The target is a nucleotidyltransferase domain-containing protein from Methanospirillum sp.

Target sequence: MQINLVHPNRPFVVPLIEKYLAIVTNTYSEKISDIILFGSVARGEDTKESDIDLLIVGKKEDWQLERELIDLAYDIGLEYGVYLSVKYVSADTYNRQKTFTLFQQIAMEGVSLVP

Starting antibody Fv, with heavy (HC) and light (LC) chains each numbered sequentially: VH: QVQLQQSGADLVRPGASVKLSCTASGFTLTRFATHWVKQRPEQGLEWIGRINAGNGKTKYAPKFQDKATLTADTSSNTAYLQLSSLTSEDTAVYYCGRLNLGASWGQGTTLTVSS VL: DIVMTQSQKLMSTSVGDRVSITCKASQIVLSVVAWYQQKPGQSPKPLIYLASYRHTGVPDRFTGSGSGTDFTLTINNVQSDDLADYFCLQDYGTPYTFGAGTKLELK

Structure prediction before any mutation:
Amino acid sequence: MQINLVHPNRPFVVPLIEKYLAIVTNTYSEKISDIILFGSVARGEDTKESDIDLLIVGKKEDWQLERELIDLAYDIGLEYGVYLSVKYVSADTYNRQKTFTLFQQIAMEGVSLVP
Amino acid sequence: QVQLQQSGADLVRPGASVKLSCTASGFTLTRFATHWVKQRPEQGLEWIGRINAGNGKTKYAPKFQDKATLTADTSSNTAYLQLSSLTSEDTAVYYCGRLNLGASWGQGTTLTVSS
Amino acid sequence: DIVMTQSQKLMSTSVGDRVSITCKASQIVLSVVAWYQQKPGQSPKPLIYLASYRHTGVPDRFTGSGSGTDFTLTINNVQSDDLADYFCLQDYGTPYTFGAGTKLELK
């Protein structure tokens, strides 16, 4: 998997995202429909202080999976001194709530990271 | 500017416990994971575990699960490695460090366990 | 545990040469591999993180490459100051594990 993002000030952003993706897809592939990069990194507007924002679209509501995905992101982010911000939603909720502000932002700028 | 200052060499008897310290300067311990590594000439470098000082969560290599306890004091910006029930196998140099972005290791603490 | 194998324990070289030190993981670790330099009586010094990114202050003659299971540290234009032990580390999966090291010495 190759992510083509230009980040001269933070060269670790793509490798960090790739680490998270690989662990998540290796561990939870049957539970996840999509992983979407959004926010300032997806727009190419990030700074040294910017979070890395991911939405994970799961197949169903799953509070344990959501917690595990967030905890993994926190642990990985600390290796680089950044906040890897993970949000989780079921596919049903994501499709029903497309008009919500967050999901409209993702529709405009989001980059799906699952081929 | 990033530095990790470790406590000085220690000589202890078998069966005792020891607490090694690692004081950070140039960064705040809560911003990065703190890792501990054991080095012996014949066994090389062994990862003991890490602590996330911001939330107190730890992760240990299985062989150190019952040997090592990682703690941190955020007010003094200091991480600690406690080793219990010391044997000659615990004679080693112990390092604390940050991995990846801004990686830095302390100078090491030589621990000698001798009857 | 993921085993990191450095098949060359000792490599002899001359000042000015190009040398390549290899490290092989027992399973896929993506690009989540670091390289360290260590001289006698000193702590390990970070060189490379995430397979290919140099730490601040590391000379351009040190380059890292590879992904998956096969990783290489290349030293171009070897200097006498580069004579040391070199270790790889995978920090993809816990427990994190180091290679046994490769010693670089003069011919």

All structures and binding effects described here are predicted by computation, and none has been measured.

The first variant carries HC N52->A, and computed binding goes up. The asparagine, in CDR-H2, hydrogen-bonds to target D75 and rests against L78, whereas alanine only grazes target Y74 and L78. A salt bridge appears between HC K59 and target D75, so the smaller side chain may let this acid trade a neutral partner for a charged one. The mutation is kept.

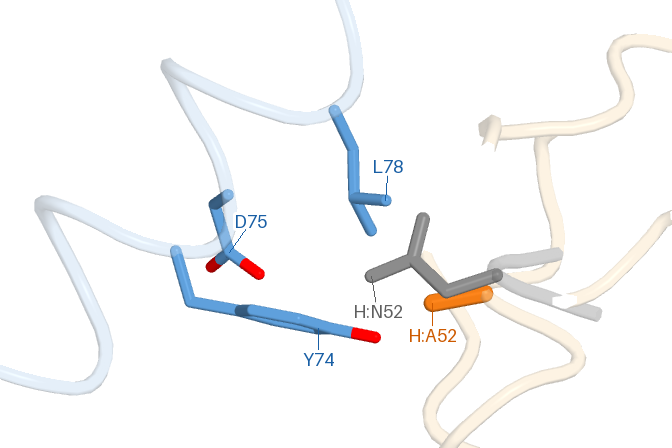
HC N52->A beside target Y74, D75 and L78, with the old side chain gray, the new one orange and target residues blue. These views use one predicted model apiece and draw its polar contacts as dashes; the text goes by what most predictions agree on, which may be fewer bonds.

With HC N100->S in CDR-H3, computed binding holds about level. Asparagine hydrogen-bonds to the backbone of target E79 and packs against E79 and Y80, while the shorter serine hardly reaches E79. The binder shifts and picks up contacts with target L16, N26 and L78, which may offset the loss. HC N100 stays.

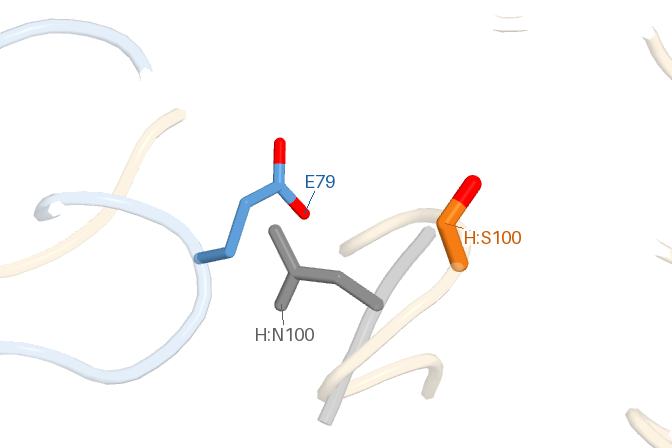
HC N100->S near target E79, with the old binder laid onto the new pose.

Combining HC H35->R, LC L50->W and LC D91->L sends computed binding sharply down. In the best design so far, HC H35 hydrogen-bonds to target E79, and LC L50 sits against target F12, P15, L16 and Y80. LC D91 hydrogen-bonds to target Y80 and, through a backbone bond, to K19. The variant has no reliably predicted pose, so its contacts cannot be read or the blame divided. All three mutations are dropped.

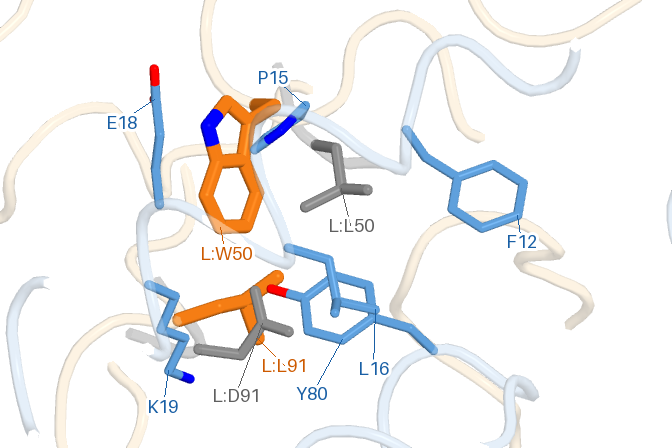
LC L50->W and LC D91->L with target F12, P15, L16, E18, K19 and Y80.

LC L50->W on its own lowers computed binding, though by less than the triple mutation. Tryptophan at this CDR-L2 position keeps target P15 and reaches K19, but gives up F12, L16 and Y80. The broad, rigid ring probably fits this hydrophobic patch less well than a branched leucine, which is retained.

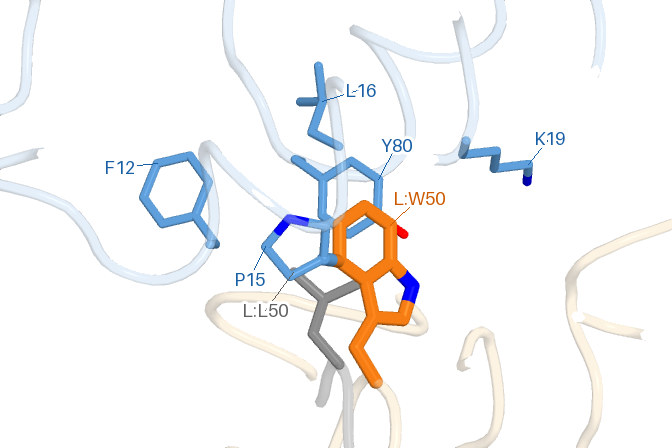
LC L50->W among target F12, P15, L16, K19 and Y80.

Computed binding goes down with HC R50->G. The CDR-H2 arginine forms a salt bridge with target D75, and glycine makes no lasting contact. HC K57 pairs with D75 in the variant and HC N100 bonds to target E79, but these apparently do not replace the arginine, so it stays.

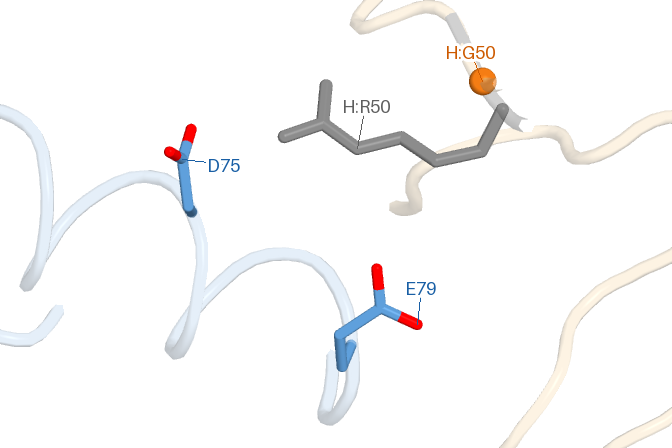
HC R50->G near target D75 and E79.

The next variant joins HC L101->M, LC Y53->F and LC Y92->F, and computed binding rises. Methionine in CDR-H3 covers target F12 and Y80, as leucine does. LC F53 in CDR-L2 still lies against target P11 and F12, without the tyrosine's hydrogen bonds to their backbone. LC F92 in CDR-L3 keeps target K19 and adds A22.

Elsewhere, HC A33 gains packing on target L78 and E79, and LC D91 gains a backbone hydrogen bond with target Y80, while LC L50 loses touch with Y80. The two hydroxyls seem dispensable on these largely nonpolar surfaces, but no single mutation can be credited. All three are carried forward.

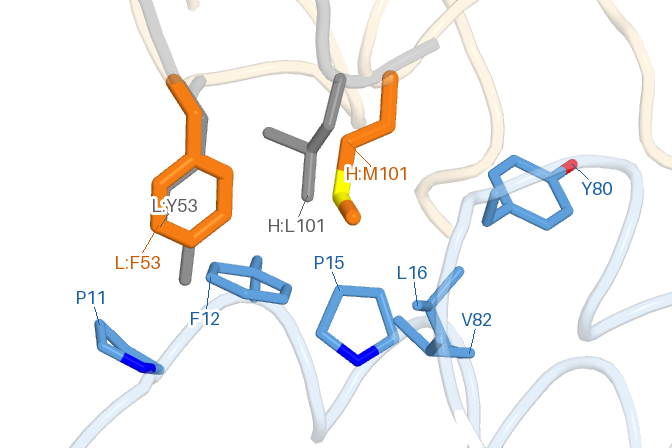
HC L101->M and LC Y53->F with target P11, F12, P15, L16, Y80 and V82, the old binder laid onto the new pose.

LC V32->D in CDR-L1 brings a steep fall in computed binding. Valine packs against target K19, and aspartate keeps that contact while adding a salt bridge. Some heavy-chain contacts form too, but LC L30 loses target E18 and LC L50 loses target L16. Stripping water from a carboxylate may cost more here than the salt bridge returns. Valine remains.

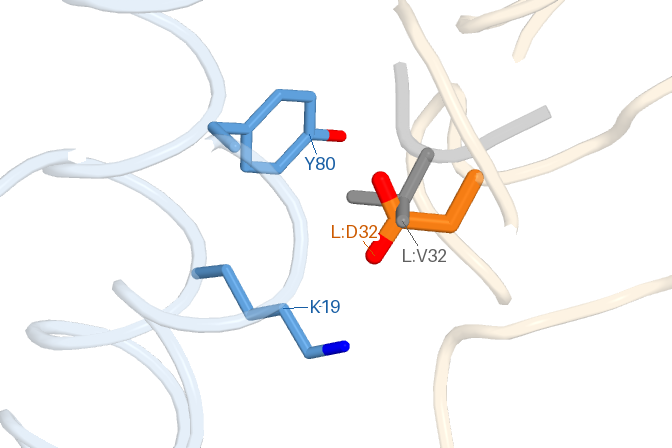
LC V32->D beside target K19 and Y80.

After LC F53->N, computed binding drops a long way. Phenylalanine covers target P11 and F12, whereas asparagine holds only P11. LC L50 picks up target F12 and Y80 but lets go of L16. A small polar amide is probably a poor substitute for a ring against proline and phenylalanine, and the mutation is set aside.

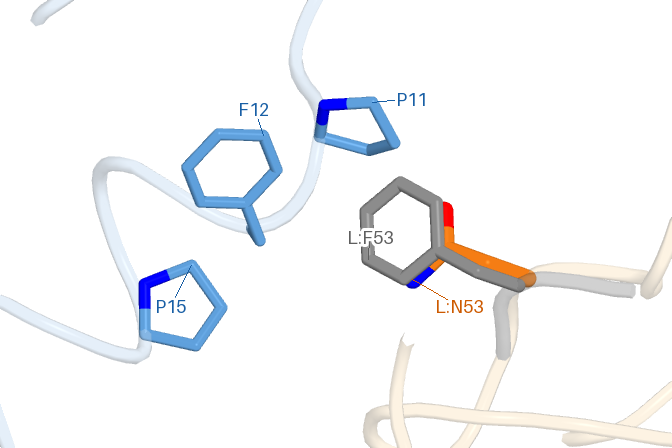
LC F53->N next to target P11, F12 and P15.

LC L30->T raises computed binding. Both side chains pack against target E18 from CDR-L1, so the local contacts do not explain the gain. The differences lie nearby, where LC L50 regains target Y80 and LC F92 reaches target I23. The smaller, more polar threonine may suit the neighboring acid and let the light chain settle closer. This becomes the best design so far.

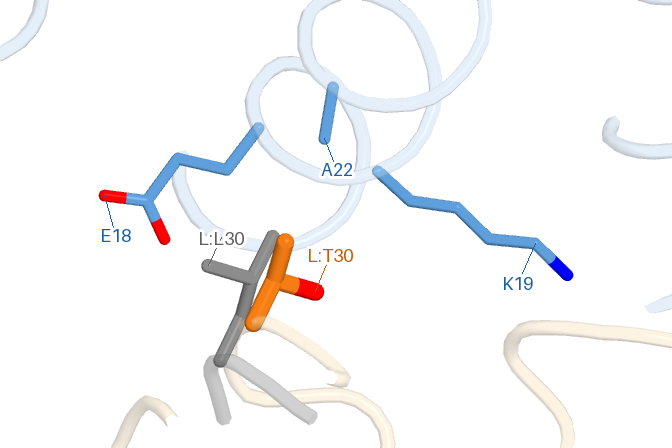
LC L30->T with target E18, K19 and A22.

Computed binding is essentially unchanged by LC Y96->L. The CDR-L3 tyrosine hydrogen-bonds to target E79, and leucine has no persistent contact. HC H35 and HC N100 engage E79 instead, and LC D91 forms a salt bridge with target K19, while some contacts with target L78, Y80 and G81 disappear. The exchanges seem to cancel, and tyrosine is kept.

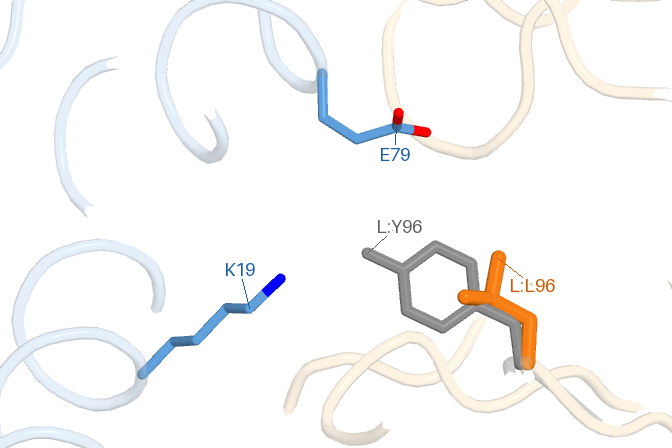
LC Y96->L near target K19 and E79.

Together, HC R31->N, LC T30->N and LC F92->V take computed binding far down. HC position 31, in CDR-H1, only brushes the target before and after. LC N30 loosens the contact with target E18, and LC V92 merely skims target I23, where phenylalanine spans K19, A22 and I23. LC D91 also stops packing on target Y80. Lost coverage of the K19 helix is a plausible cause, though no mutation is tested alone. None is kept.

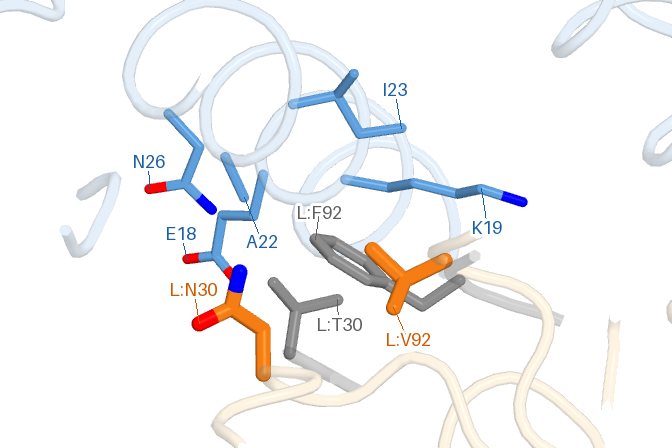
LC F92->V and LC T30->N along target E18, K19, A22, I23 and N26.

A variant with HC R50->F, LC F53->R and LC D91->G shows a large decline in computed binding. HC F50 cannot form the salt bridge with target D75. LC R53 leaves target P11 and F12 for a salt bridge with E18, and LC G91 keeps the backbone bond with target K19 but loses Y80. The pose moves, and HC N100 and LC L50 lose Y80 as well. The decline fits the earlier single mutations at HC 50 and LC 53, but the shares are unknown. The variant is discarded.

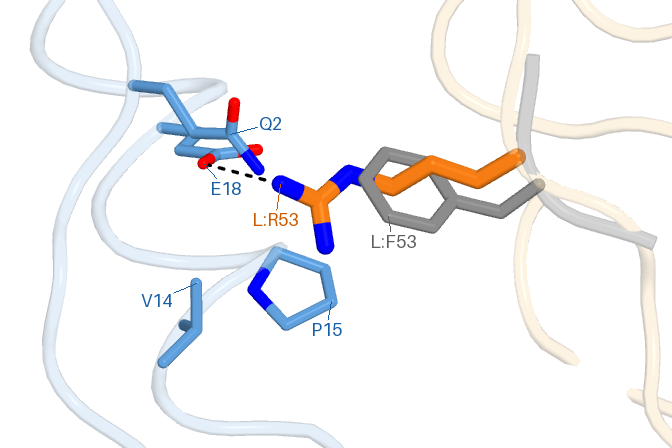
LC F53->R with target Q2, V14, P15 and E18, the old binder laid onto the new pose.

LC Y96->F leaves computed binding about where it is. Without the hydroxyl, the hydrogen bond to target E79 is gone and the ring makes only a glancing contact. As with leucine, this suggests that the bond contributes little overall. LC Y96 remains.

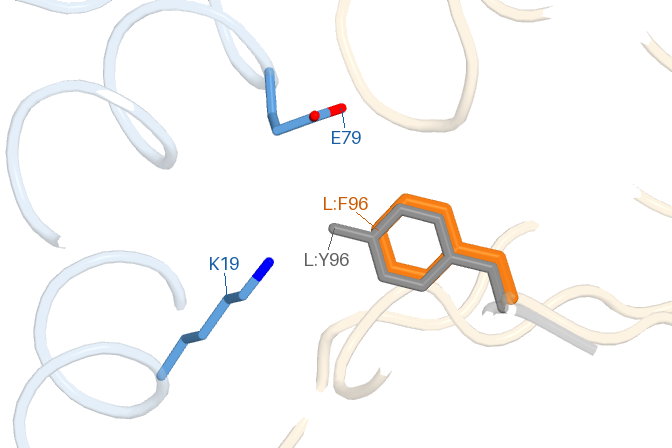
LC Y96->F beside target K19 and E79.

When LC F53->N is made in the design that now carries LC T30, computed binding again goes down steeply. Asparagine loses target F12 and scarcely meets P11. The same result in two backgrounds strengthens the case for an aromatic ring here, and phenylalanine stays.

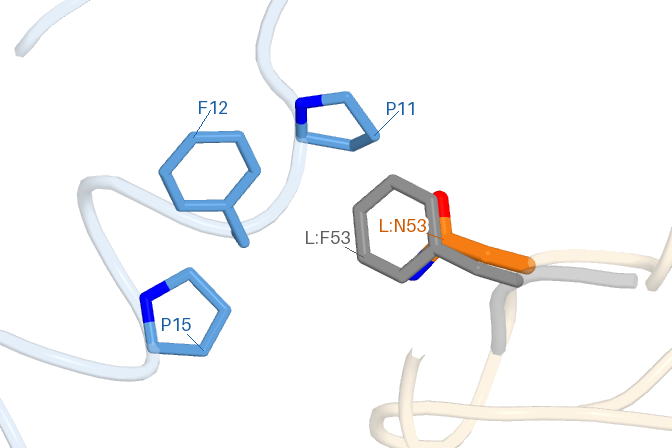
LC F53->N facing target P11, F12 and P15.

With LC L50->K, computed binding plunges. Leucine nestles against target P15, L16 and Y80, and no trustworthy pose emerges for lysine. Placing a charge in that hydrophobic patch is a likely problem, though there are no new contacts to confirm it. Leucine is retained.

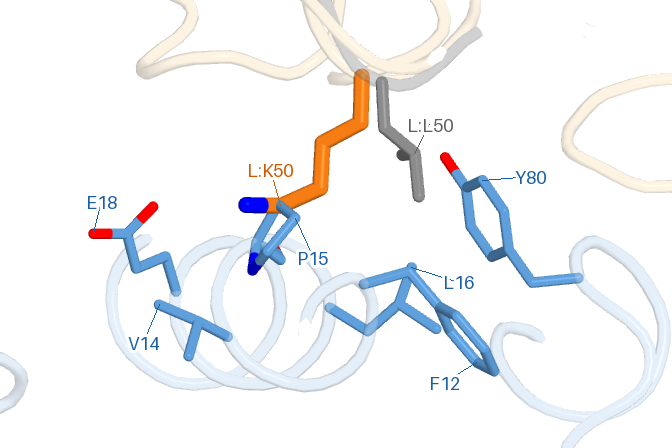
LC L50->K with target F12, V14, P15, L16, E18 and Y80, the variant laid onto the earlier design's pose.

HC M101->F, LC T30->I and LC D91->E together push computed binding a long way down. HC F101 still contacts target F12 and Y80, and LC I30 adds target K19 to E18. LC E91 keeps the backbone bond with K19 but loses both the hydrogen bond and the packing with target Y80, which gains a bond from HC N100. LC L50 loses target L16, and LC F53 loses target F12. All three side chains are larger and may crowd the interface, but their effects cannot be separated. They are not carried forward.

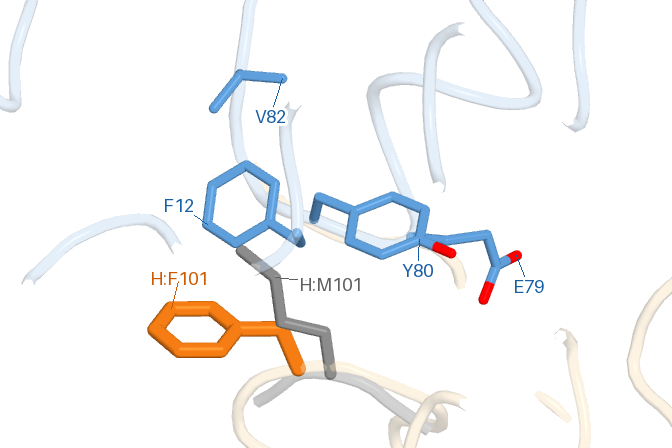
HC M101->F among target F12, E79, Y80 and V82.

HC K57->Y makes no real difference to computed binding. This CDR-H2 lysine pairs with target D71 in the starting design, but it has no stable target contact in the best design so far, and neither does tyrosine. That probably explains the tolerance, and lysine is left in place.

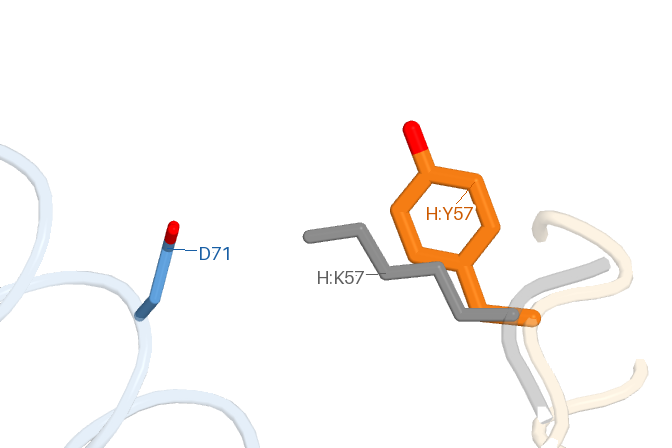
HC K57->Y near target D71.

The best design overall carries HC N52->A, HC L101->M, LC L30->T, LC Y53->F and LC Y92->F. Its computed binding is far above that of the starting design, and its interface is predicted with confidence.

Final sequence: VH: QVQLQQSGADLVRPGASVKLSCTASGFTLTRFATHWVKQRPEQGLEWIGRIAAGNGKTKYAPKFQDKATLTADTSSNTAYLQLSSLTSEDTAVYYCGRLNMGASWGQGTTLTVSS VL: DIVMTQSQKLMSTSVGDRVSITCKASQIVTSVVAWYQQKPGQSPKPLIYLASFRHTGVPDRFTGSGSGTDFTLTINNVQSDDLADYFCLQDFGTPYTFGAGTKLELK

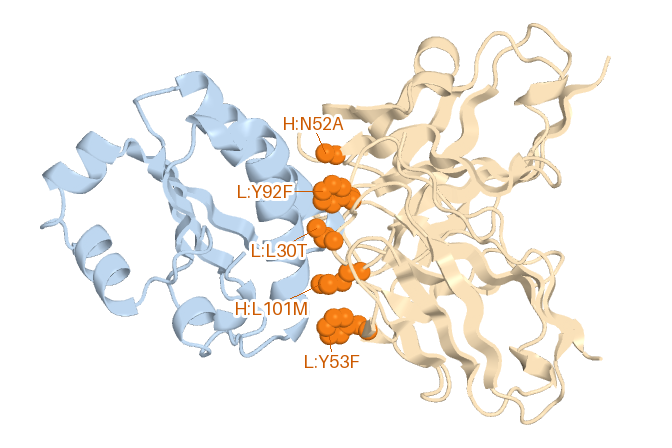
The whole final complex, with the target pale blue, the binder pale orange and the side chains that differ from the start as orange spheres.

Against this target, the predictions favor close nonpolar coverage of the patch formed by P11, F12, P15, L16 and Y80. That means an aromatic ring at LC 53, leucine at LC 50 and methionine at HC 101, though methionine's advantage over leucine is not isolated. Along target E18, K19, A22 and I23, they favor threonine at LC 30, valine at LC 32 and an aromatic residue at LC 92. At target D75 they favor positive charge from HC R50 and HC K59, with a small alanine at HC 52. LC D91, which bonds to target K19 and Y80, is worth keeping, although it is only ever changed alongside other residues.

HC 57, HC 100 and LC 96 tolerate the substitutions tried, without gain. The predictions argue against tryptophan or lysine at LC 50, asparagine at LC 53, aspartate at LC 32 and removal of the arginine at HC 50. A new salt bridge is no assurance of better computed binding, particularly where it replaces a nonpolar side chain that already packs against the target.